# Side-chain swaps in a minibinder against a blue copper domain protein

The target was a blue (type 1) copper domain-containing protein from Nitrososphaerota, possibly a single domain of it.

Target sequence: MVVVSEPTTIVEPEPEAEPEPEAEPEPEAEPEPEAEPEPEAETSPMTLTISIPKGVGVPGCEETNECYSPYEISVAVGTTVTWINDDIAAHTVTSGNFPEHDGLFDSSIFMSGETFEITFSDARTFDYYCFVHPWMAGTVNVE

Starting minibinder sequence: NDEYDFYYYYDDYLVMKIKAERIDKDKWKVEIDFTILGTYEGYIVKDDDIYYVYFDKNNGLLMTFRKEDENTFYNGNGYFIIQ

Backbone model:
Amino acid sequence: MVVVSEPTTIVEPEPEAEPEPEAEPEPEAEPEPEAEPEPEAETSPMTLTISIPKGVGVPGCEETNECYSPYEISVAVGTTVTWINDDIAAHTVTSGNFPEHDGLFDSSIFMSGETFEITFSDARTFDYYCFVHPWMAGTVNVE
Amino acid sequence: NDEYDFYYYYDDYLVMKIKAERIDKDKWKVEIDFTILGTYEGYIVKDDDIYYVYFDKNNGLLMTFRKEDENTFYNGNGYFIIQ
Repeated sequence: MVVVSEPTTIVEPEPEAEPEPEAEPEPEAEPEPEAEPEPEAETSPMTLTISIPKGVGVPGCEETNECYSPYEISVAVGTTVTWINDDIAAHTVTSGNFPEHDGLFDSSIFMSGETFEITFSDARTFDYYCFVHPWMAGTVNVE
Repeated sequence: NDEYDFYYYYDDYLVMKIKAERIDKDKWKVEIDFTILGTYEGYIVKDDDIYYVYFDKNNGLLMTFRKEDENTFYNGNGYFIIQ
């Protein structure tokens, strides 16, 4: 025991910074998800239906935008939109804003249970109304 | 006296003309002339004080109206004038 002549130096023998952590095994690089083939650019014709509900041949539905249901839709170029007359009264789908018809489309009069359809090829907004019941209005956004 | 001309206005715009010819007590043969949509054949049936306007095709209902006074009939937001 020969510690008498020197201040007790607890030689903390940590002169080396022990790298405590062994280098952990590198996480395996998870295989990158293969790029899934994107859905074919072939667009099957999309179809959407707009109802003309029962009871819209009298005013009232315009207060809540329920004369054509849905009132406003957004579709891609190439989509076919079908209007179904679910009302008992005859109606039209006439492009424009009453009293103006802009000449872009018009169904003529179609009866209860009949349909009218358009395939939209131009990216723009189309407003429309019923010529016979002009309080009825709707919008198709084509994008 | 058995022939009538009706003029349907909405928001002060003329929407259609109806030329009606009585064919029975409560029934008229009509020609419906829409301004931009052309002319259609049809009939009117009166039941009580309500007039039902039908197309001949499929007996499709066009609209109904009620008498407001001697020369005016309503269907809610629009009106008919007899001339």

All structures and binding effects described here were predicted by computation, and none was measured at the bench.

1. The first design put Y13L, F55W and N77H into the starting binder, which served as the template, and was predicted to impair binding severely. In the template, binder Tyr13 had rested on target Phe98 and Pro99, binder Phe55 on target Ala90, Ile109 and Met111, and binder Asn77 on target Pro59. The variant could not be placed reliably on the target, so there were no new contacts to inspect and no single swap could be blamed.

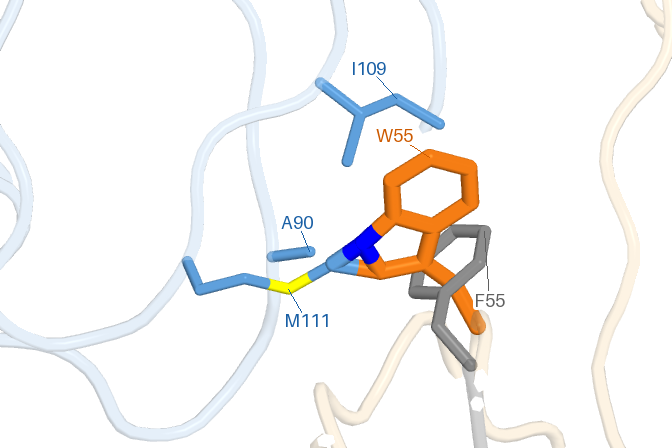
The F55W swap beside target Ala90, Ile109 and Met111, with the old side chain in gray, the new one in orange and target residues in blue. Only one of the repeated predictions is pictured each time, with dashes for its possible hydrogen bonds; the text follows the consensus of the predictions, so the two can differ.

2. L62K, made alone, was predicted to impair binding. Leu62, on binder strand 6, had lain against target Val132 and made a backbone hydrogen bond to target His133. Lysine kept neither interaction and leaned on target Ala90 instead, while binder Leu61 lost target Ala89. New contacts from binder Asn58 to target Met111 and binder Asn77 to target Trp135 did not compensate. A charged side chain probably suited this nonpolar spot poorly, and leucine stayed.

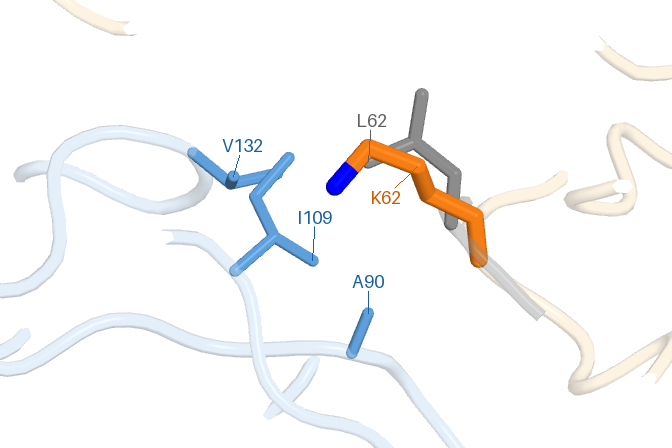
L62K with target Ala90, Ile109 and Val132.

3. With F55L, binding was predicted to improve, and this design became the template. The smaller side chain on binder strand 5 gave up target Ala90 but still met Ile109 and Met111, and binder Asn77 gained a hydrogen bond to target Glu62. Leucine may have fitted those aliphatic target side chains more easily than a rigid ring, letting the binder settle a little differently.

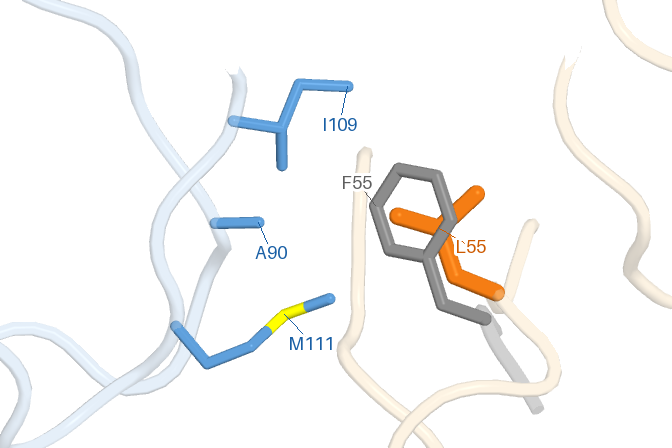
F55L with target Ala90, Ile109 and Met111.

4. Combining F34K, L37A and L62G was predicted to impair binding greatly, and the design was dropped. Binder Phe34 had covered target Ile109, Phe131 and Val132, with binder Leu37 also against target Phe131 and binder Leu62 against target Val132. No trustworthy complex emerged for the variant. Adding a charge to this hydrophobic patch while cutting back both leucines plausibly removed much of the grip, though the effects could not be separated.

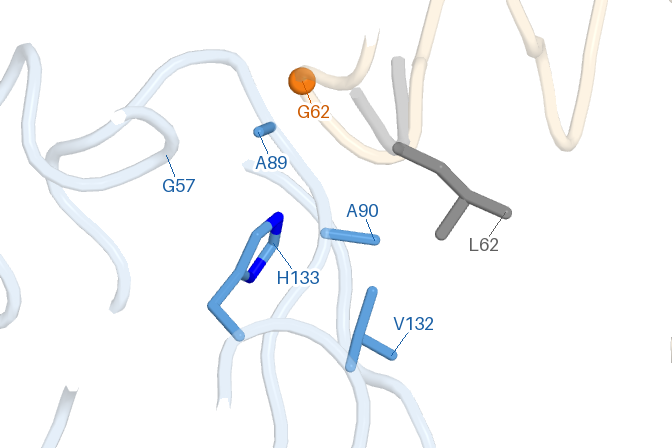
L62G with target Gly57, Ala89, Ala90, Val132 and His133.

5. The design carrying Y13I, I36L and G60L was predicted to impair binding sharply and was discarded. Binder Tyr13 had contacted target Phe98 and Pro99, binder Ile36 had reached from a loop to target His101 and Phe131, and binder Gly60 had only grazed target Met111. The variant's position on the target was too uncertain to interpret. Leucine might have been crowded where glycine had sat, but that remained a guess.

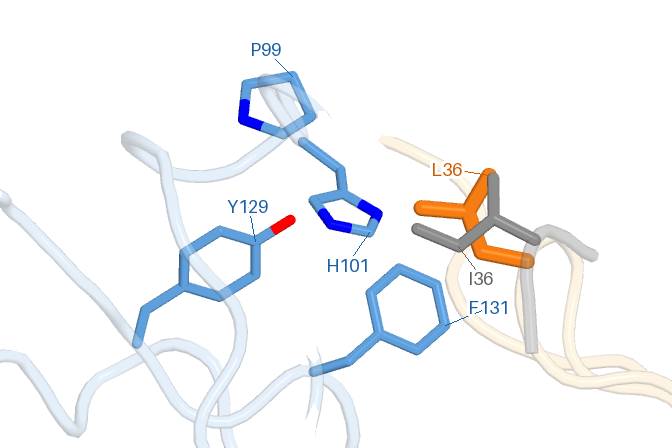
I36L with target Pro99, His101, Tyr129 and Phe131.

6. Y10W, Y13N and F34H together were predicted to impair binding, so the template stood. Binder Trp10 kept the tyrosine's contacts with target Phe98, Pro134 and Trp135 and added Pro59, and binder Asn13 still met target Phe98 and Pro99. Binder His34 stayed against target Phe131 and hydrogen-bonded to its backbone, but lost Ile109 and Val132. Binder Leu37 moved from target Phe131 to Ile109, and the hydrogen bond to target Glu62 disappeared. Thinner hydrophobic cover at position 34 was a plausible cause, although it was not tested alone.

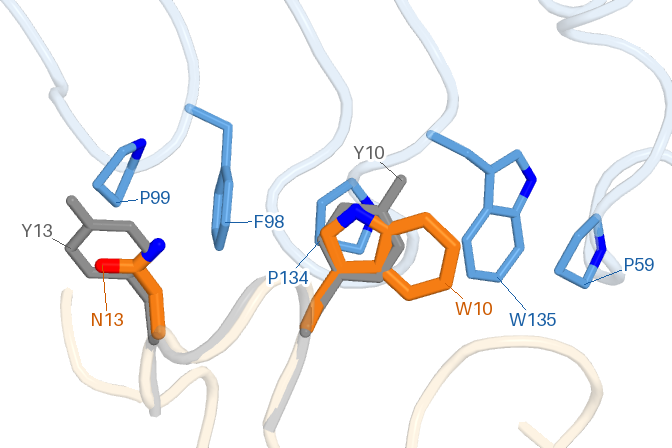
Y10W and Y13N with target Pro59, Phe98, Pro99, Pro134 and Trp135.

7. The single swap N58K was predicted to improve binding and joined Leu55 in the template. Asn58, in a binder loop, had made only glancing contact with target Met111 and Glu114, and the lysine merely brushed Met111, so the contacts did not explain the gain. A positive charge near the target's acidic Glu114 could have helped at a distance, but this model showed no salt bridge.

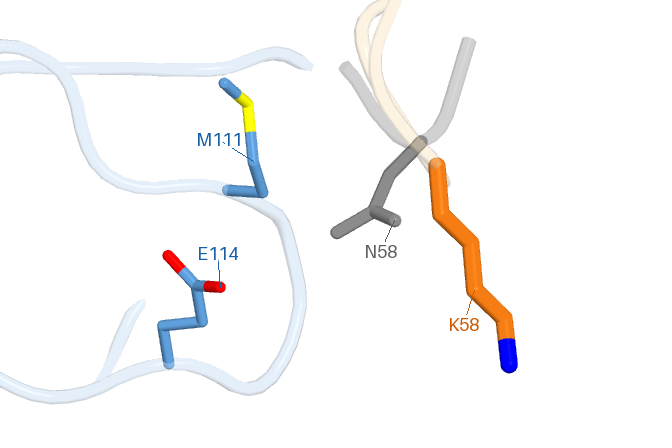
N58K with target Met111 and Glu114.

8. Next door, K57N was predicted to impair binding and was not kept. Binder Lys57 had lain against target Met111, whereas asparagine hardly reached it, and binder Leu61 also lost target Ala89. Lysine has a long hydrocarbon stem beneath its charge, which probably gave the methionine a nonpolar partner that a short amide could not supply.

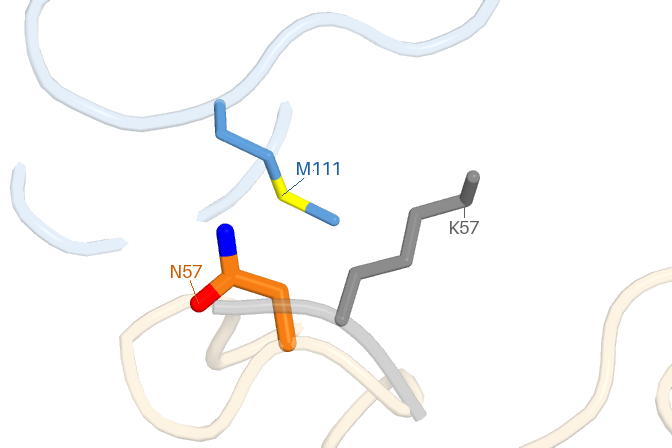
K57N with target Met111.

9. N59D left predicted binding about the same, and the template kept its asparagine. This binder loop residue had skimmed target Ile88, Met111 and Ser112, and the aspartate had no persistent partner. Binder Lys58 now settled against target Met111 and formed a salt bridge with target Glu114, yet these attractive-looking additions brought no net benefit.

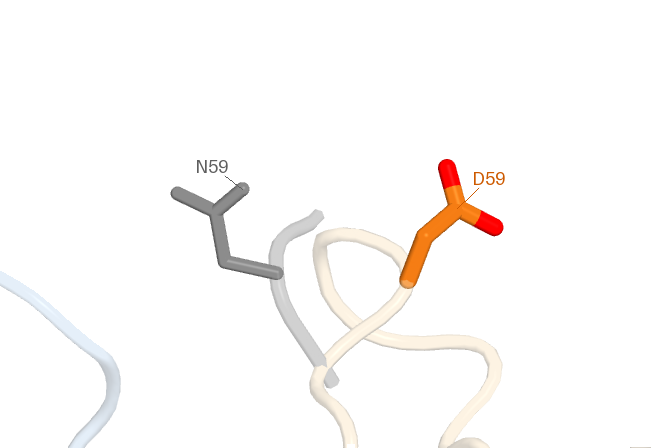
N59D, with the old binder laid onto the new pose and no target residue near enough to draw.

10. Y10F made no appreciable difference to predicted binding and was not adopted. On binder strand 1, phenylalanine met target Phe98, Pro134 and Trp135 just as tyrosine had. The two side chains differ only by a hydroxyl, which therefore seemed to contribute little against this aromatic and proline surface.

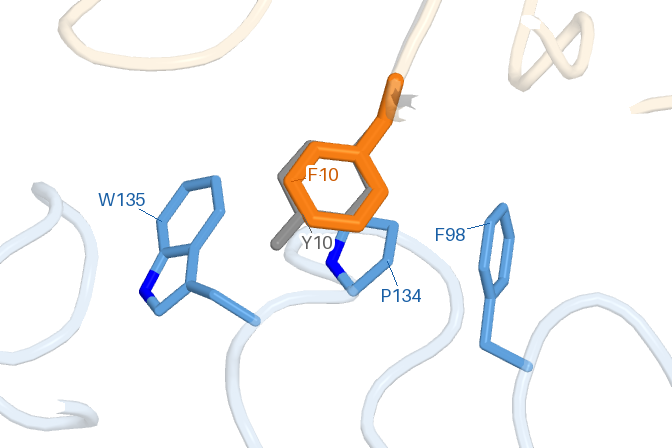
Y10F with target Phe98, Pro134 and Trp135.

11. When D11G, L55K and L61A were combined, they were predicted to impair binding heavily, and none was retained. Binder position 11 had no lasting target contact before or after. Binder Lys55 lost the leucine's hold on target Ile109. Binder Leu61 had rested on target Ile88 and Ala89 and shared a backbone-to-backbone hydrogen bond with Ala90, but alanine only skirted these residues. The hydrogen bonds to target His133 and Glu62 also went, despite a new one from binder Tyr40 to target Ser108. Losing nonpolar bulk at 55, 61 or both probably loosened the seating of strand 6.

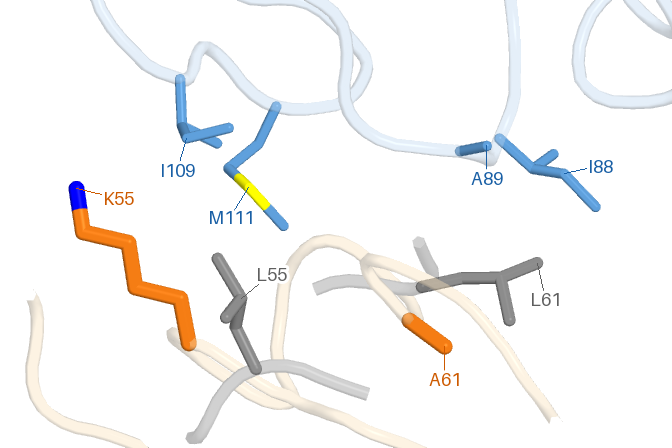
L61A and L55K with target Ile88, Ala89, Ile109 and Met111.

12. After V15T, predicted binding was essentially unchanged, and valine remained in the template. The binder shifted on the target, but Thr15 on its second strand still touched target Phe98 and Phe131. Threonine has nearly the same branched shape as valine, which may have mattered more here than its added polarity.

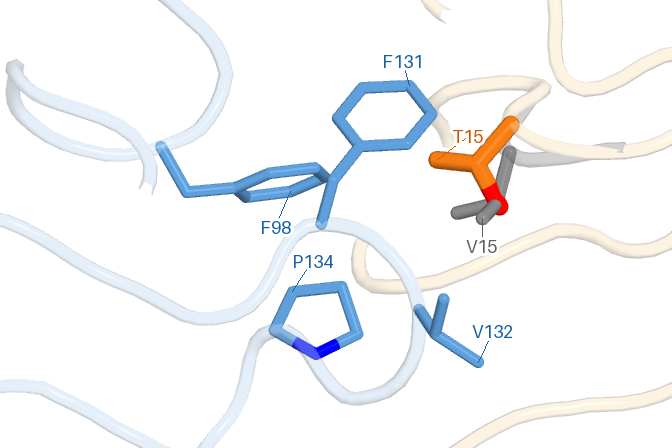
V15T with target Phe98, Phe131, Val132 and Pro134.

13. Y10V was predicted to leave binding roughly where it was, so Tyr10 stayed. Valine held target Phe98 and Pro134 but fell short of Trp135. The binder moved, and its Asn77 left target Pro59 and Glu62 to lie against Trp135. An aromatic ring at binder position 10 thus appeared dispensable.

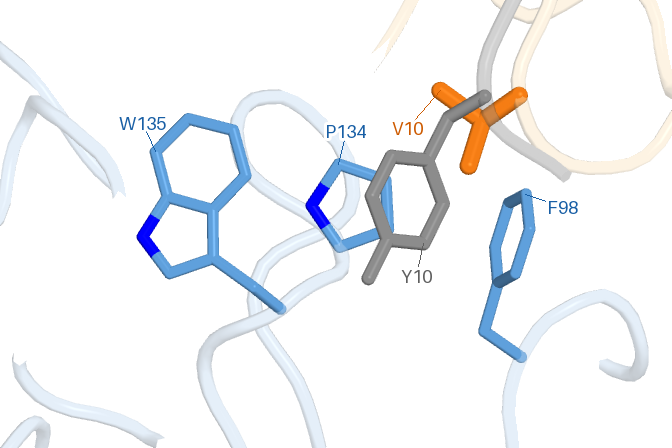
Y10V with target Phe98, Pro134 and Trp135.

14. At the same position, Y10L was predicted to impair binding and was set aside. Like valine, leucine kept target Phe98 and Pro134 and lost Trp135, while binder Asn77 again picked up target Trp135 and lost its bond to Glu62. This time binder Val15 also came away from target Phe131. Since valine had been tolerated, the missing ring could hardly be the whole explanation, and leucine's shape may have disturbed neighbouring packing.

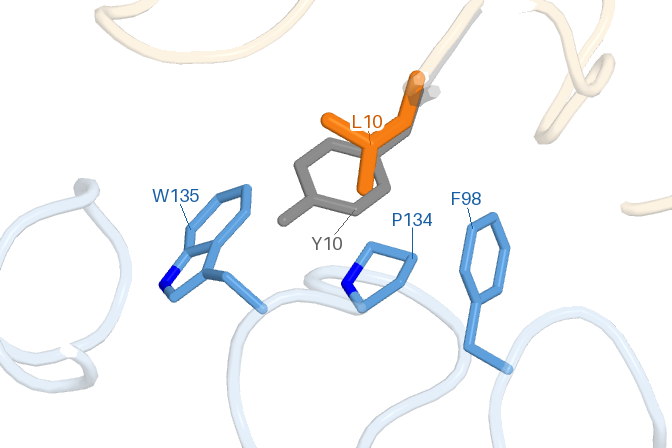
Y10L with target Phe98, Pro134 and Trp135.

15. A design with I36W, N59Y and M63T was predicted to impair binding severely and went no further. Binder Trp36 added target Thr94 and Asp106 to the isoleucine's His101 and Phe131, binder Tyr59 made firmer contact with target Met111, and binder Thr63 lost the methionine's faint touch on target Val132 and His133. Meanwhile binder Lys57, Leu61 and Asn77 let go of target Met111, Ala89 and Glu62, respectively. The larger rings may have made their own contacts at the expense of the wider fit, though no swap was isolated.

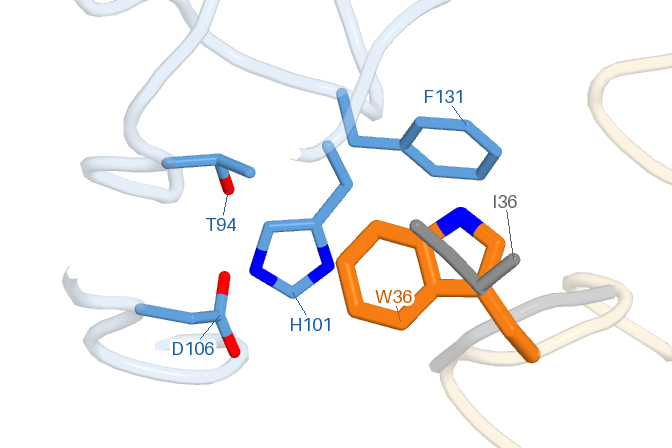
I36W with target Thr94, His101, Asp106 and Phe131.

16. Y13K, L37Q and L61Y together were predicted to improve binding, and all three entered the template. Each kept its predecessor's partners: binder Lys13 lay on target Phe98 and Pro99, binder Gln37 on target Phe131, and binder Tyr61 on target Ile88 and Ala89, with the backbone bond to Ala90 intact. Binder Val15 traded target Phe131 for Pro134, and binder Lys58 gained packing against target Met111 and a salt bridge to Glu114. That bridge had appeared without benefit in design 9, so it was unlikely to be the full explanation, and the credit belonged to the swaps as a set.

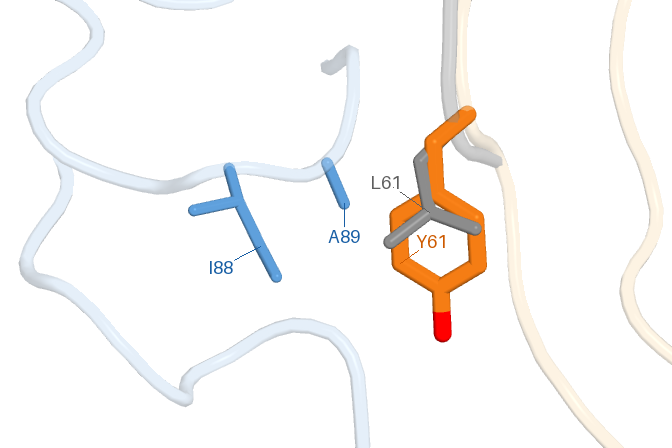
L61Y with target Ile88 and Ala89.

17. Introducing Q37L, K57N and I82R was predicted to impair binding greatly, leaving the template as it was. Binder Leu37 touched target Phe131 as glutamine had, and binder position 82, on strand 8, had no stable target contact in either form. Binder Asn57 lost target Met111, binder Lys58 lost its bridge to target Glu114, and binder Val15 returned from target Pro134 to Phe131. The clearest damage lay in the lysine loop, but this design alone could not apportion the loss.

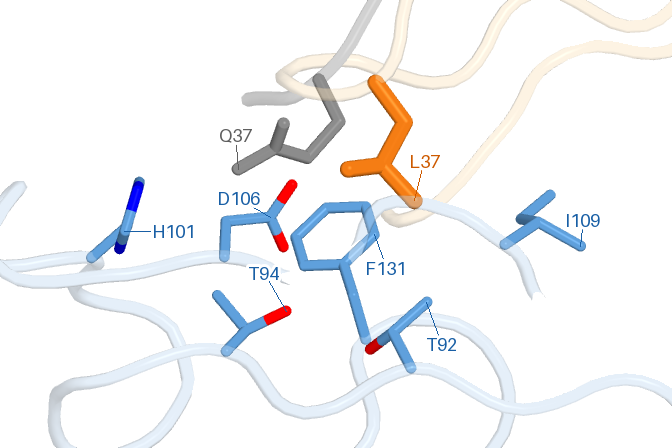
Q37L with target Thr92, Thr94, His101, Asp106, Ile109 and Phe131.

18. K57N by itself, on the current template, was predicted to impair binding and was rejected. Binder Asn57 again failed to hold target Met111, and the salt bridge from binder Lys58 to target Glu114 broke. Together with design 8, this supported a need for lysine's reach or charge at position 57. The loss was smaller than in design 17, suggesting that Q37L, I82R or both had added to the harm there.

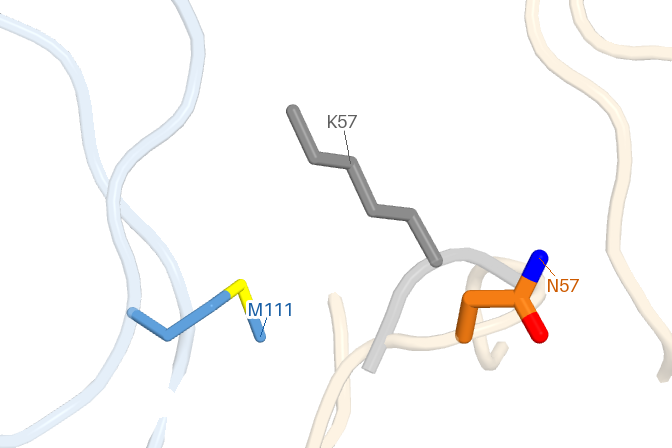
K57N beside target Met111.

The best design overall was design 16, which carried Y13K, L37Q, F55L, N58K and L61Y. It had a confidently modelled interface and was predicted to bind far better than the starting binder.

Final sequence: NDEYDFYYYYDDKLVMKIKAERIDKDKWKVEIDFTIQGTYEGYIVKDDDIYYVYLDKKNGYLMTFRKEDENTFYNGNGYFIIQ

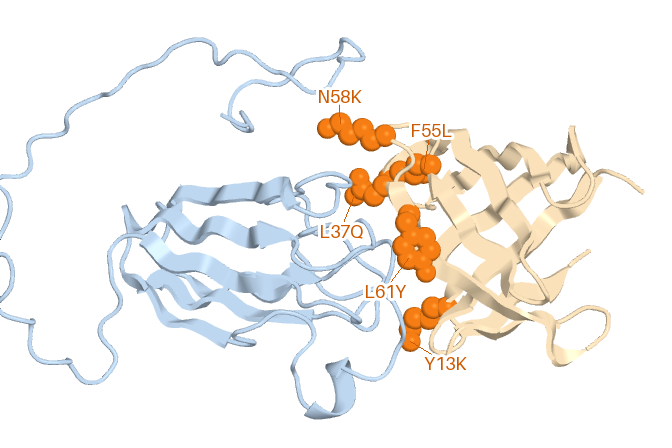
The whole final complex, with the target in pale blue, the binder in pale orange and side chains that differ from the start as orange spheres.

The predictions favored a binder that covered the target's nonpolar loop residues with well-fitted side chains. Binder Phe34 lay over target Ile109, Phe131 and Val132, and binder Tyr40 and Leu55 also met target Ile109, with leucine preferred to phenylalanine at 55. On strand 6, the favored designs had leucine or tyrosine at 61 against target Ile88 and Ala89, leucine at 62 against target Val132, and backbone hydrogen bonds to target Ala90 and His133. Near target Met111 and Glu114, lysine was favored over asparagine at both binder positions 57 and 58, each on the evidence of a single swap.

The binder residues facing target Phe98 were more forgiving. Position 10 accepted tyrosine, phenylalanine or valine, though not leucine, and position 15 took valine or threonine. Binder Lys13, like Gln37 over target Phe131, was supported only as part of a combination. The predictions argued most directly against lysine at binder position 62 and asparagine at 57. Less certainly, because the swaps came in groups, they disfavored polar or charged replacements at 34 and 55, very small residues at 61 and 62, and extra bulk at 36, 59 and 60.